The target is a lipocalin-like domain-containing protein from Gammaproteobacteria.

Target sequence: MKANDLYGTWRLRSFKHTVLESGIESNIMGNQPQGAITFTQDHCVTVIITAERQHQIAENETDIREKLLYENMMAYMGRFVLHDDLCDFYIDIAWKPAWVGLQLQRKITLQDDILTIDTLPQLGIDGKRITAKLVWQKQPTPSL

Starting nanobody, numbered sequentially along the chain: EVQLVESGGGLVQAGGSLRLSCVASGIDFSDLILAWYRQPPGNERDWVATIFTNGTLYADSVKGRFTVSRDNAKNTLYLQMNSLEPEDTATYYCWDYWKQIWGQGTLVTVSS

Predicted starting complex, target first:
């Protein structure tokens, strides 16, 4: 797989976590998450993800609402380097300051217009090992 | 540079208490997720507790006996350990979730 196969914009179709010890999968962004990943020829990658729309919180409950919105999204950009099916993301800008400066390695699989990105196992907040699988679909290129 | 330095380990009798500290440097505390792990002699490293902006999580084995807290002004994570038992003997490590970085550890020995 070459970097040219990645260039463009892809829309998120699913976002799943797996707890390796139990094998339990979950849709941590809901059943219908929204998101886009864009790879550009200057070797940048940009990711925006929002969880499935949440309807139960009124606009006037701002403290709780804002915290939930912040915790149920991702927004970052950086540089990418592709080595066969492994892609390193070097995070330059992120919605959470703790992400800035991370090097995140992903396994990338491309079949037709479907891009699958798997994270390597890492320790979760409860000490269990977690992997994530994100499935993306190529967005049609706008008219010439 | 990111560094985590644990301290406060030592020898304590069963039923006693001990407070561990972890000083974190080079880390942005605004979205920090920090945890305590322990490694009993000859065993794998076990998760103990995690603190994040809006909560805490505890392993079942330590609930009600251990309390994790933080002092953002001092960039310090604490583990208050009460009602200690010999099975709590381990090297205790501080861990940063985002960077996946470990401290050097501090040894706790609980004698009967």
């Amino acid at each position: 797989m070459k970097a040219n196969d990645l260039y463009g914009t892809w829309r998120l179709r699913s976002f799943k976590h797996t707890v390796l010890e139990s094998g339990i999968e979950s849709n941590i962004m809901g059943n219908q998450p929204q998101g886009a990943i864009t790879f550009t020829q200057d070797h940048c990658v940009t990711v925006i993800i929002t969880a499935e729309r949440q309807h139960q919180i009124a606009e006037n409950e701002t403290d709780i609402r804002e915290k939930l919105l912040y915790e149920n999204m991702m927004a970052y950009m950086g540089r990418f380097v592709l080595h066969d099916d492994l892609c390193d993301f070097y995070i330059d800008i992120a919605w959470k300051p703790a992400w800035v400066g991370l090097q995140l390695q992903r396994k990338i699989t491309l079949q037709d217009d479907i891009l699958t990105i798997d994270t390597l196992p890492q320790l979760g907040i409860d000490g269990k090992r977690i992997t994530a699988k994100l499935v993306w679909q190529k967005q049609p290129t706008p008219s010439l | 540079e990111v560094q985590l330095v644990e301290s406060g380990g030592g020898l304590v009798q069963a039923g006693g208490s001990l407070r561990l500290s972890c000083v974190a440097s080079g880390i942005d505390f605004s979205d920090l997720i920090l945890a305590w792990y322990r490694q009993p002699p000859g065993n794998e490293r076990d998760w103990v507790a995690t603190i994040f902006t809006n909560g805490t999580l505890y392993a079942d084995s330590v609930k009600g006996r251990f309390t994790v807290s933080r002092d953002n002004a001092k960039n310090t994570l604490y583990l208050q350990m009460n009602s200690l038992e010999p099975e709590d003997t381990a090297t205790y490590y501080c861990w940063d979730y985002w960077k996946q970085i470990w401290g050097q550890g501090t040894l706790v020995t609980v004698s009967s």

All structures here are predicted, and each outcome reflects a score computed from the modelled interface, not a measurement of binding.

The first candidate, S30L+D31S in the binder's CDR1, is far inferior to the starting design by the score. S30 only grazes target P97, while D31 hydrogen-bonds to target Y70 and rests against K96. The candidate has no reliable pose. Losing the carboxylate may matter, but its effect cannot be separated from that of the added leucine.

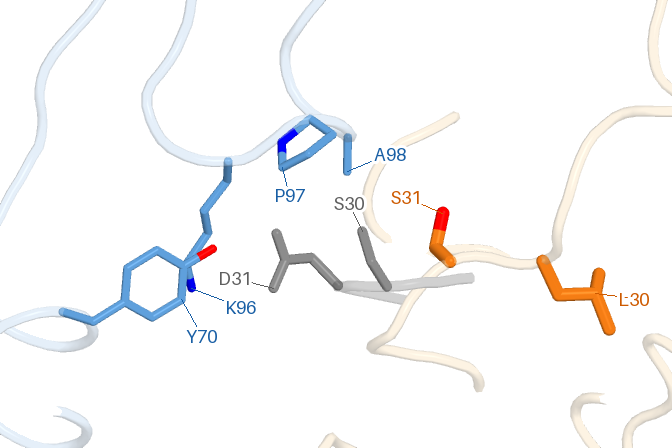
S30L+D31S overlaid on the earlier pose near target Y70, K96, P97 and A98, with old side chains gray, new ones orange and target residues blue. Dashes in these pictures mark polar contacts in a single prediction; a bond that most other predictions lack is treated as absent in the text.

I33P+K99H also scores as far inferior. In the starting design, I33 of CDR1 lies against target I125, and K99 of CDR3 contacts target L102 and hydrogen-bonds to the backbone of target V100. No dependable complex emerges after the swaps. Proline restricts the backbone and histidine lacks lysine's reach, so either could be responsible.

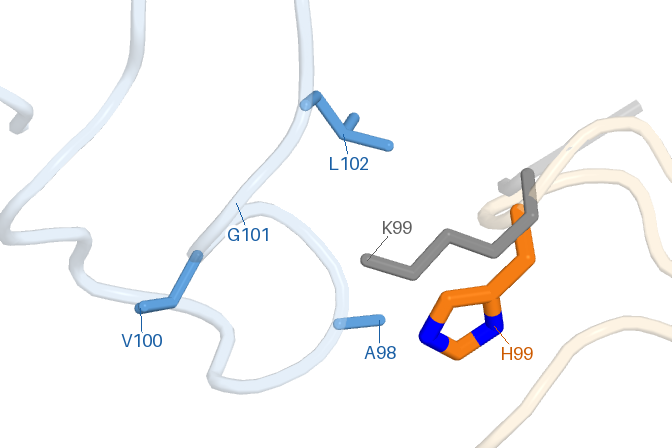
K99H placed on the earlier pose, with target A98, V100, G101 and L102.

The CDR2 swap T50I is far inferior by the score. Threonine both packs against target I125 and hydrogen-bonds to its backbone. Isoleucine keeps the branched shape but trades the hydroxyl for more hydrocarbon, and the model cannot place the binder with confidence. The site probably needs that small polar group.

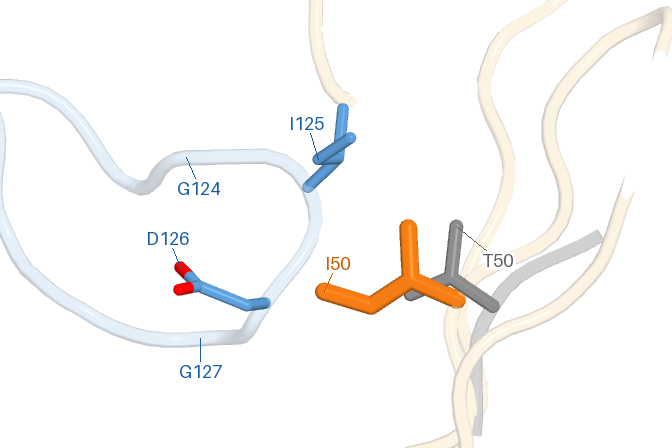
T50I overlaid on the earlier pose beside target G124, I125, D126 and G127.

With W98Y in CDR3, the candidate is superior by the score and becomes the best design so far. Tryptophan lies against target K96, A98 and W99, and tyrosine keeps the latter two contacts. Elsewhere, binder Q100 gains a hydrogen bond to the backbone of target L123. The smaller ring may let CDR3 settle more closely while still covering the helical patch.

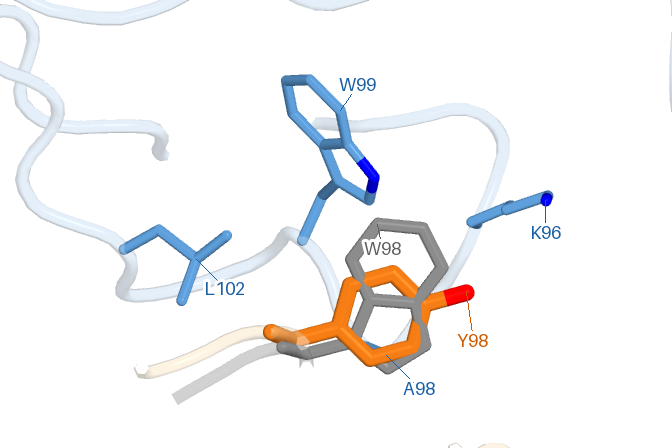
W98Y with target K96, A98, W99 and L102.

Added to that design, D28P+K99R scores as superior, and both swaps are carried forward. In CDR1, D28 has no consistent partner, whereas P28 packs against target P97. In this round's comparison, K99 only contacts target L102. R99 keeps that contact and hydrogen-bonds to the backbone of target A98 and V100, a job that suits arginine's several donor groups. Both positions gain contacts, so neither can take sole credit.

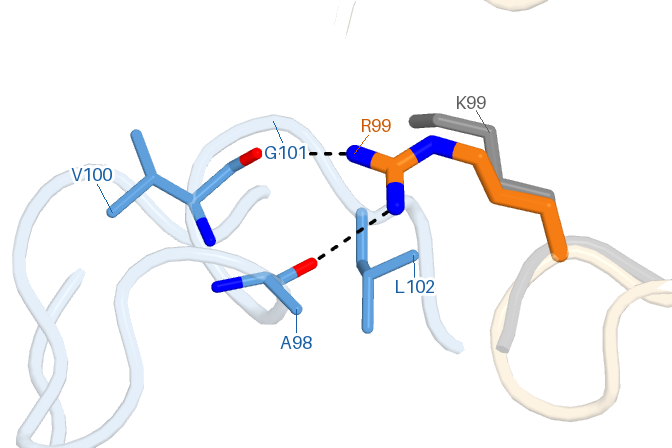
K99R with target A98, V100, G101 and L102.

By the score, Y98R is far inferior to the best design so far. The binder's tyrosine now rests on target A98, W99 and L102, and with arginine the pose becomes uncertain. This largely nonpolar surface accepts both tryptophan and tyrosine, which suggests that it favors an aromatic ring over a flexible, charged chain.

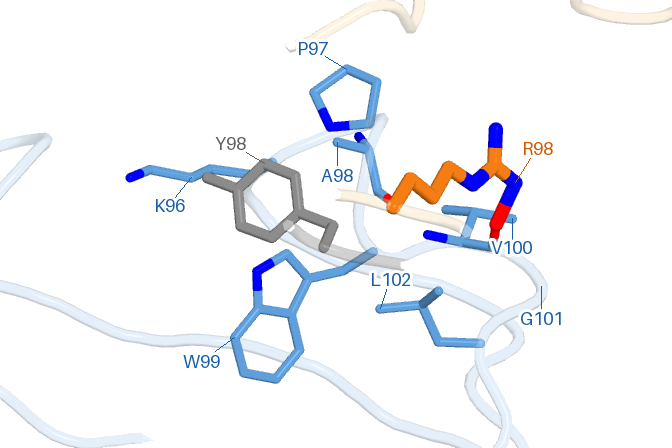
Y98R beside target K96, P97, A98, W99, V100, G101 and L102.

T50L+Y97T comes out far inferior by the score, with no trustworthy pose. Leucine, like isoleucine earlier, cannot make T50's hydrogen bond to target I125. In CDR3, threonine replaces a ring that spans target L123, G124 and I125. Both losses are plausible causes, and the pair does not show how much each matters.

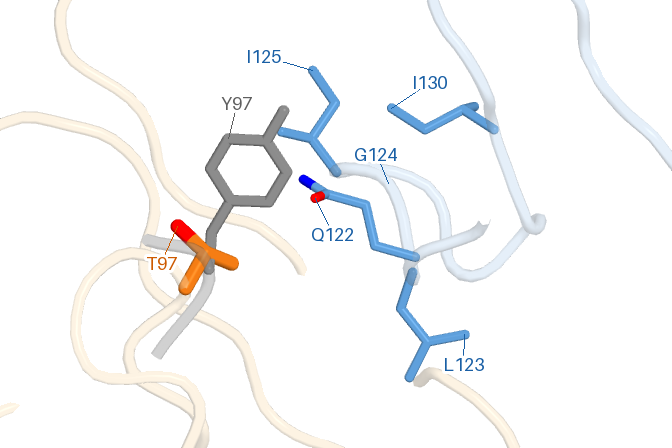
Y97T superimposed on the earlier pose, with target Q122, L123, G124, I125 and I130.

The score rates D31K in CDR1 as inferior. At this stage, aspartate only brushes target Y70, K96, P97 and A98. Lysine packs against target P97, but binder P28 loses its own contact with that residue. The longer chain may displace the proline, and a positive charge may sit poorly near target K96.

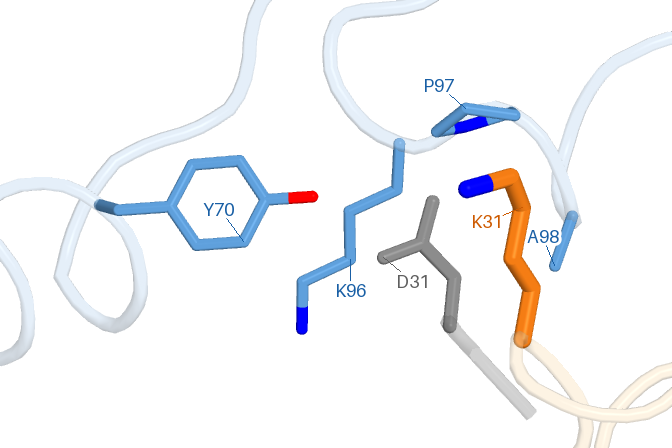
D31K with target Y70, K96, P97 and A98.

W95P, at the base of CDR3, is far inferior by the score. Tryptophan packs against target L123, and the proline candidate cannot be positioned reliably. The swap removes a broad nonpolar face and a backbone hydrogen-bond donor, so it could disturb the nanobody's own structure as well as the contact.

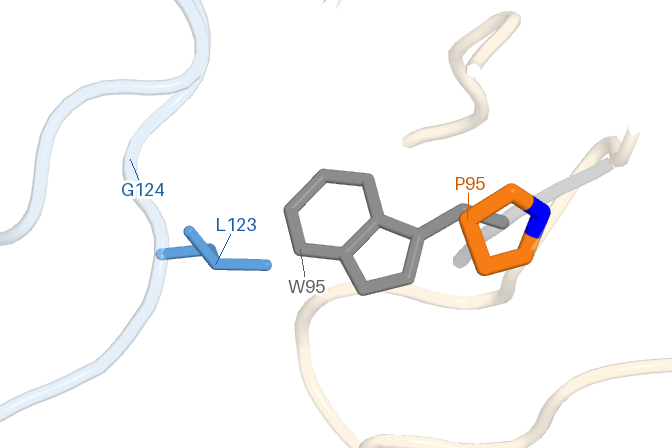
W95P overlaid on the earlier pose near target L123 and G124.

Y97W scores as inferior to the best design so far. Tyrosine lies across target L123, G124 and I125. Tryptophan keeps the last two contacts and exchanges packing on L123 for a hydrogen bond to its backbone, while binder Q100 loses its packing against target Q122. The larger ring may unsettle its neighbor, at a cost the new bond does not repay.

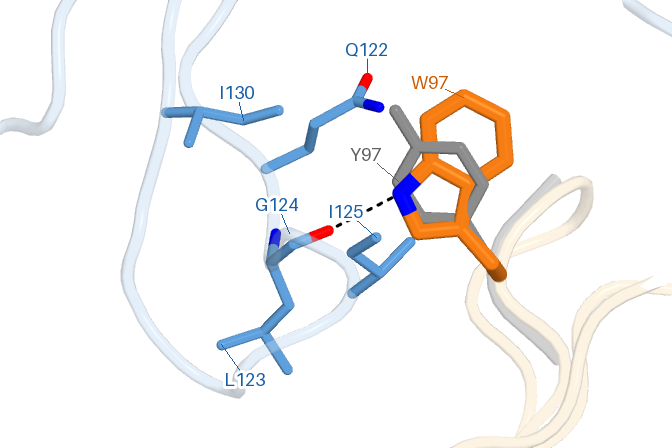
Y97W with target Q122, L123, G124, I125 and I130.

The candidate with N54Q in CDR2 is superior by the score and takes over as the best design so far. Asparagine, which touches target K67 in the starting model, has no steady contact by this point. Glutamine packs against that helical residue. Its extra methylene probably supplies the reach while keeping a neutral, polar tip.

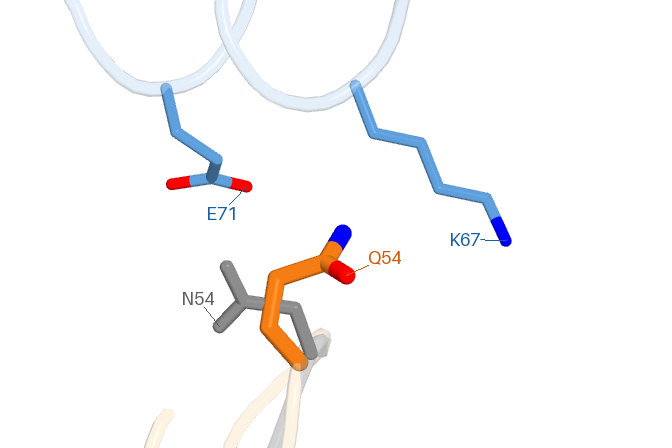
N54Q with target K67 and E71.

R99L is far inferior by the score, and its placement on the target is uncertain. Arginine hydrogen-bonds to the backbone of target A98 and V100 and lies against target L102. Leucine could in principle offer nonpolar packing, but its side chain donates no hydrogen bonds, so the polar anchor seems to be what is missed.

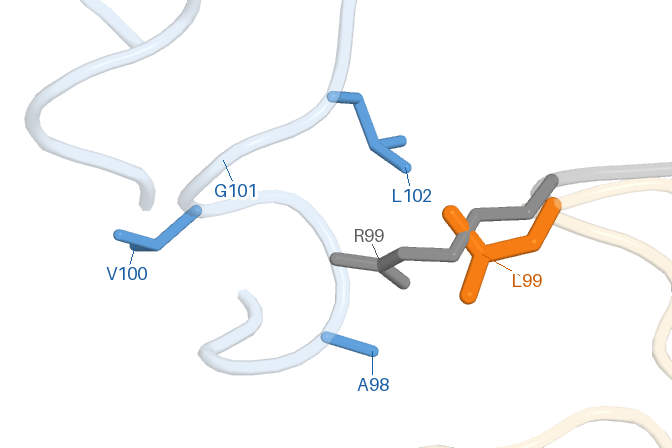
R99L beside target A98, V100, G101 and L102.

For T50D, the score is again far inferior, and no convincing pose appears. Aspartate is polar, but unlike threonine it normally cannot donate a side-chain hydrogen bond, and it brings a negative charge near target D126. Together with the isoleucine and leucine candidates, this suggests that the contact with target I125 calls for a small, neutral hydroxyl-bearing residue.

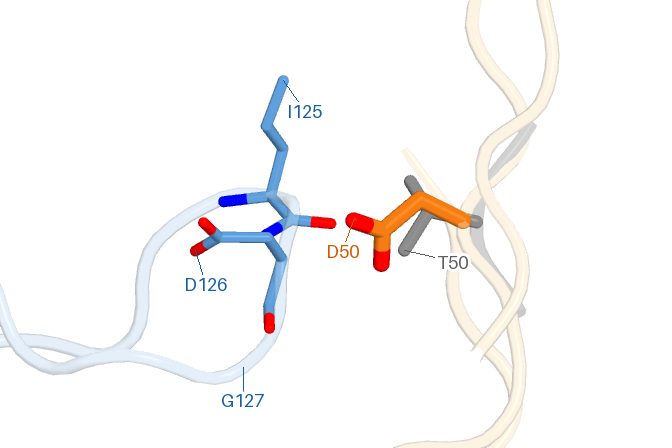
T50D placed on the earlier pose near target I125, D126 and G127.

W95Y proves far inferior by the score. Tyrosine preserves an aromatic ring where tryptophan meets target L123, yet the complex is no longer modelled with confidence. Since proline also fares badly here, tryptophan's size and shape may be needed, although this one contact does not fully explain so large a drop.

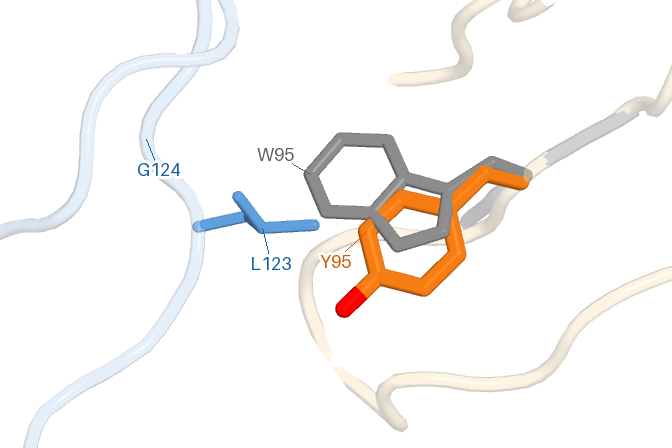
W95Y superimposed on the earlier pose, with target L123 and G124.

The score puts R99Y far below the best design so far, with no dependable pose. Tyrosine's rigid ring and single hydroxyl are unlikely to reproduce arginine's bonds to the backbone of target A98 and V100. Lysine and arginine both support a pose, while candidates carrying histidine, leucine or tyrosine do not, pointing to a long, positively charged donor.

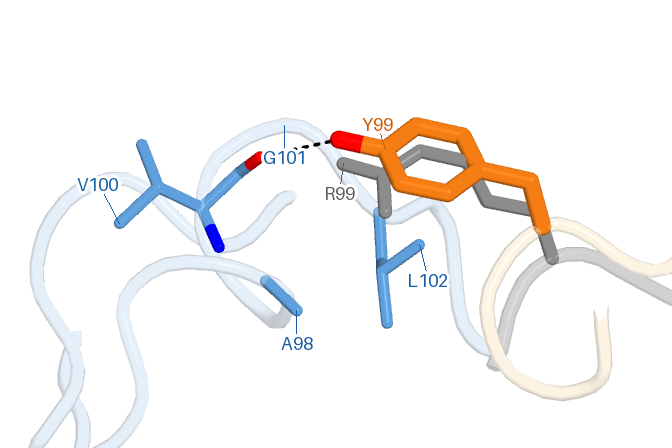
R99Y with target A98, V100, G101 and L102.

Q100M in CDR3 is far inferior by the score. Glutamine packs against target Q122 and hydrogen-bonds to the backbone of target L123. Methionine is similar in length but lacks the amide, and the binder has no well-defined placement. The lost hydrogen bond is the likely cause.

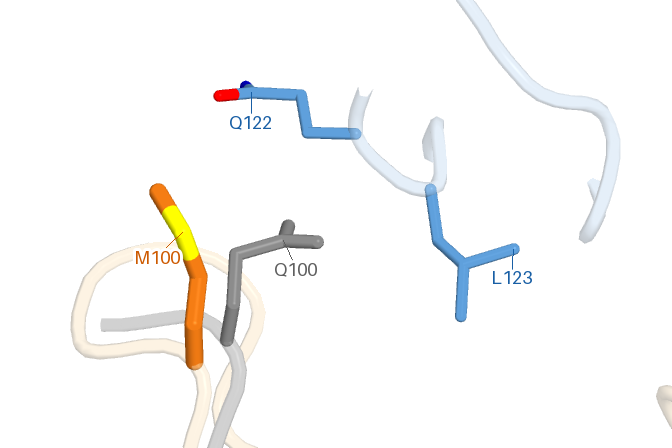
Q100M overlaid on the earlier pose beside target Q122 and L123.

The best design overall carries D28P+N54Q+W98Y+K99R. It is far superior to the start by the score, and its predicted interface is moderately confident.

Final sequence: EVQLVESGGGLVQAGGSLRLSCVASGIPFSDLILAWYRQPPGNERDWVATIFTQGTLYADSVKGRFTVSRDNAKNTLYLQMNSLEPEDTATYYCWDYYRQIWGQGTLVTVSS

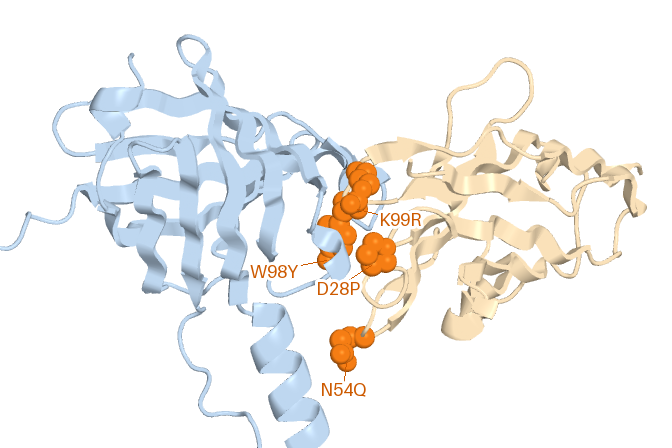
The whole final complex, with the target pale blue, the binder pale orange and side chains that differ from the start as orange spheres.

The predictions favor a binder that grips two stretches of this target with nonpolar packing and backbone hydrogen bonds. Along Q122 to G127, target L123 is covered by binder W95 and the untested framework residues Y37, W47's neighbor in the sheet, and W102. Target I125 meets binder I33, T50, L57 and Y97, and binder W47 lies on target D126 and G127. Here the models prefer tryptophan at binder position 95, tyrosine at 97, a small hydroxyl at 50 and an amide at 100.

Along target K96 to L102, they favor an aromatic residue at binder position 98, with tyrosine ahead of tryptophan. In the final model, that tyrosine also hydrogen-bonds to target K96. Binder position 99 suits a long, positive donor such as arginine that can reach the target backbone. At the edges, binder P28 rests on target P97, Q54 reaches target K67, and D31 hydrogen-bonds to target Y70.

The predictions argue against replacing the hydrogen-bonding side chains at binder positions 50, 99 and 100 with nonpolar ones. They also disfavor aspartate at 50, tyrosine at 99, a positive charge at 31 or 98, a smaller residue at 95 and a larger ring at 97.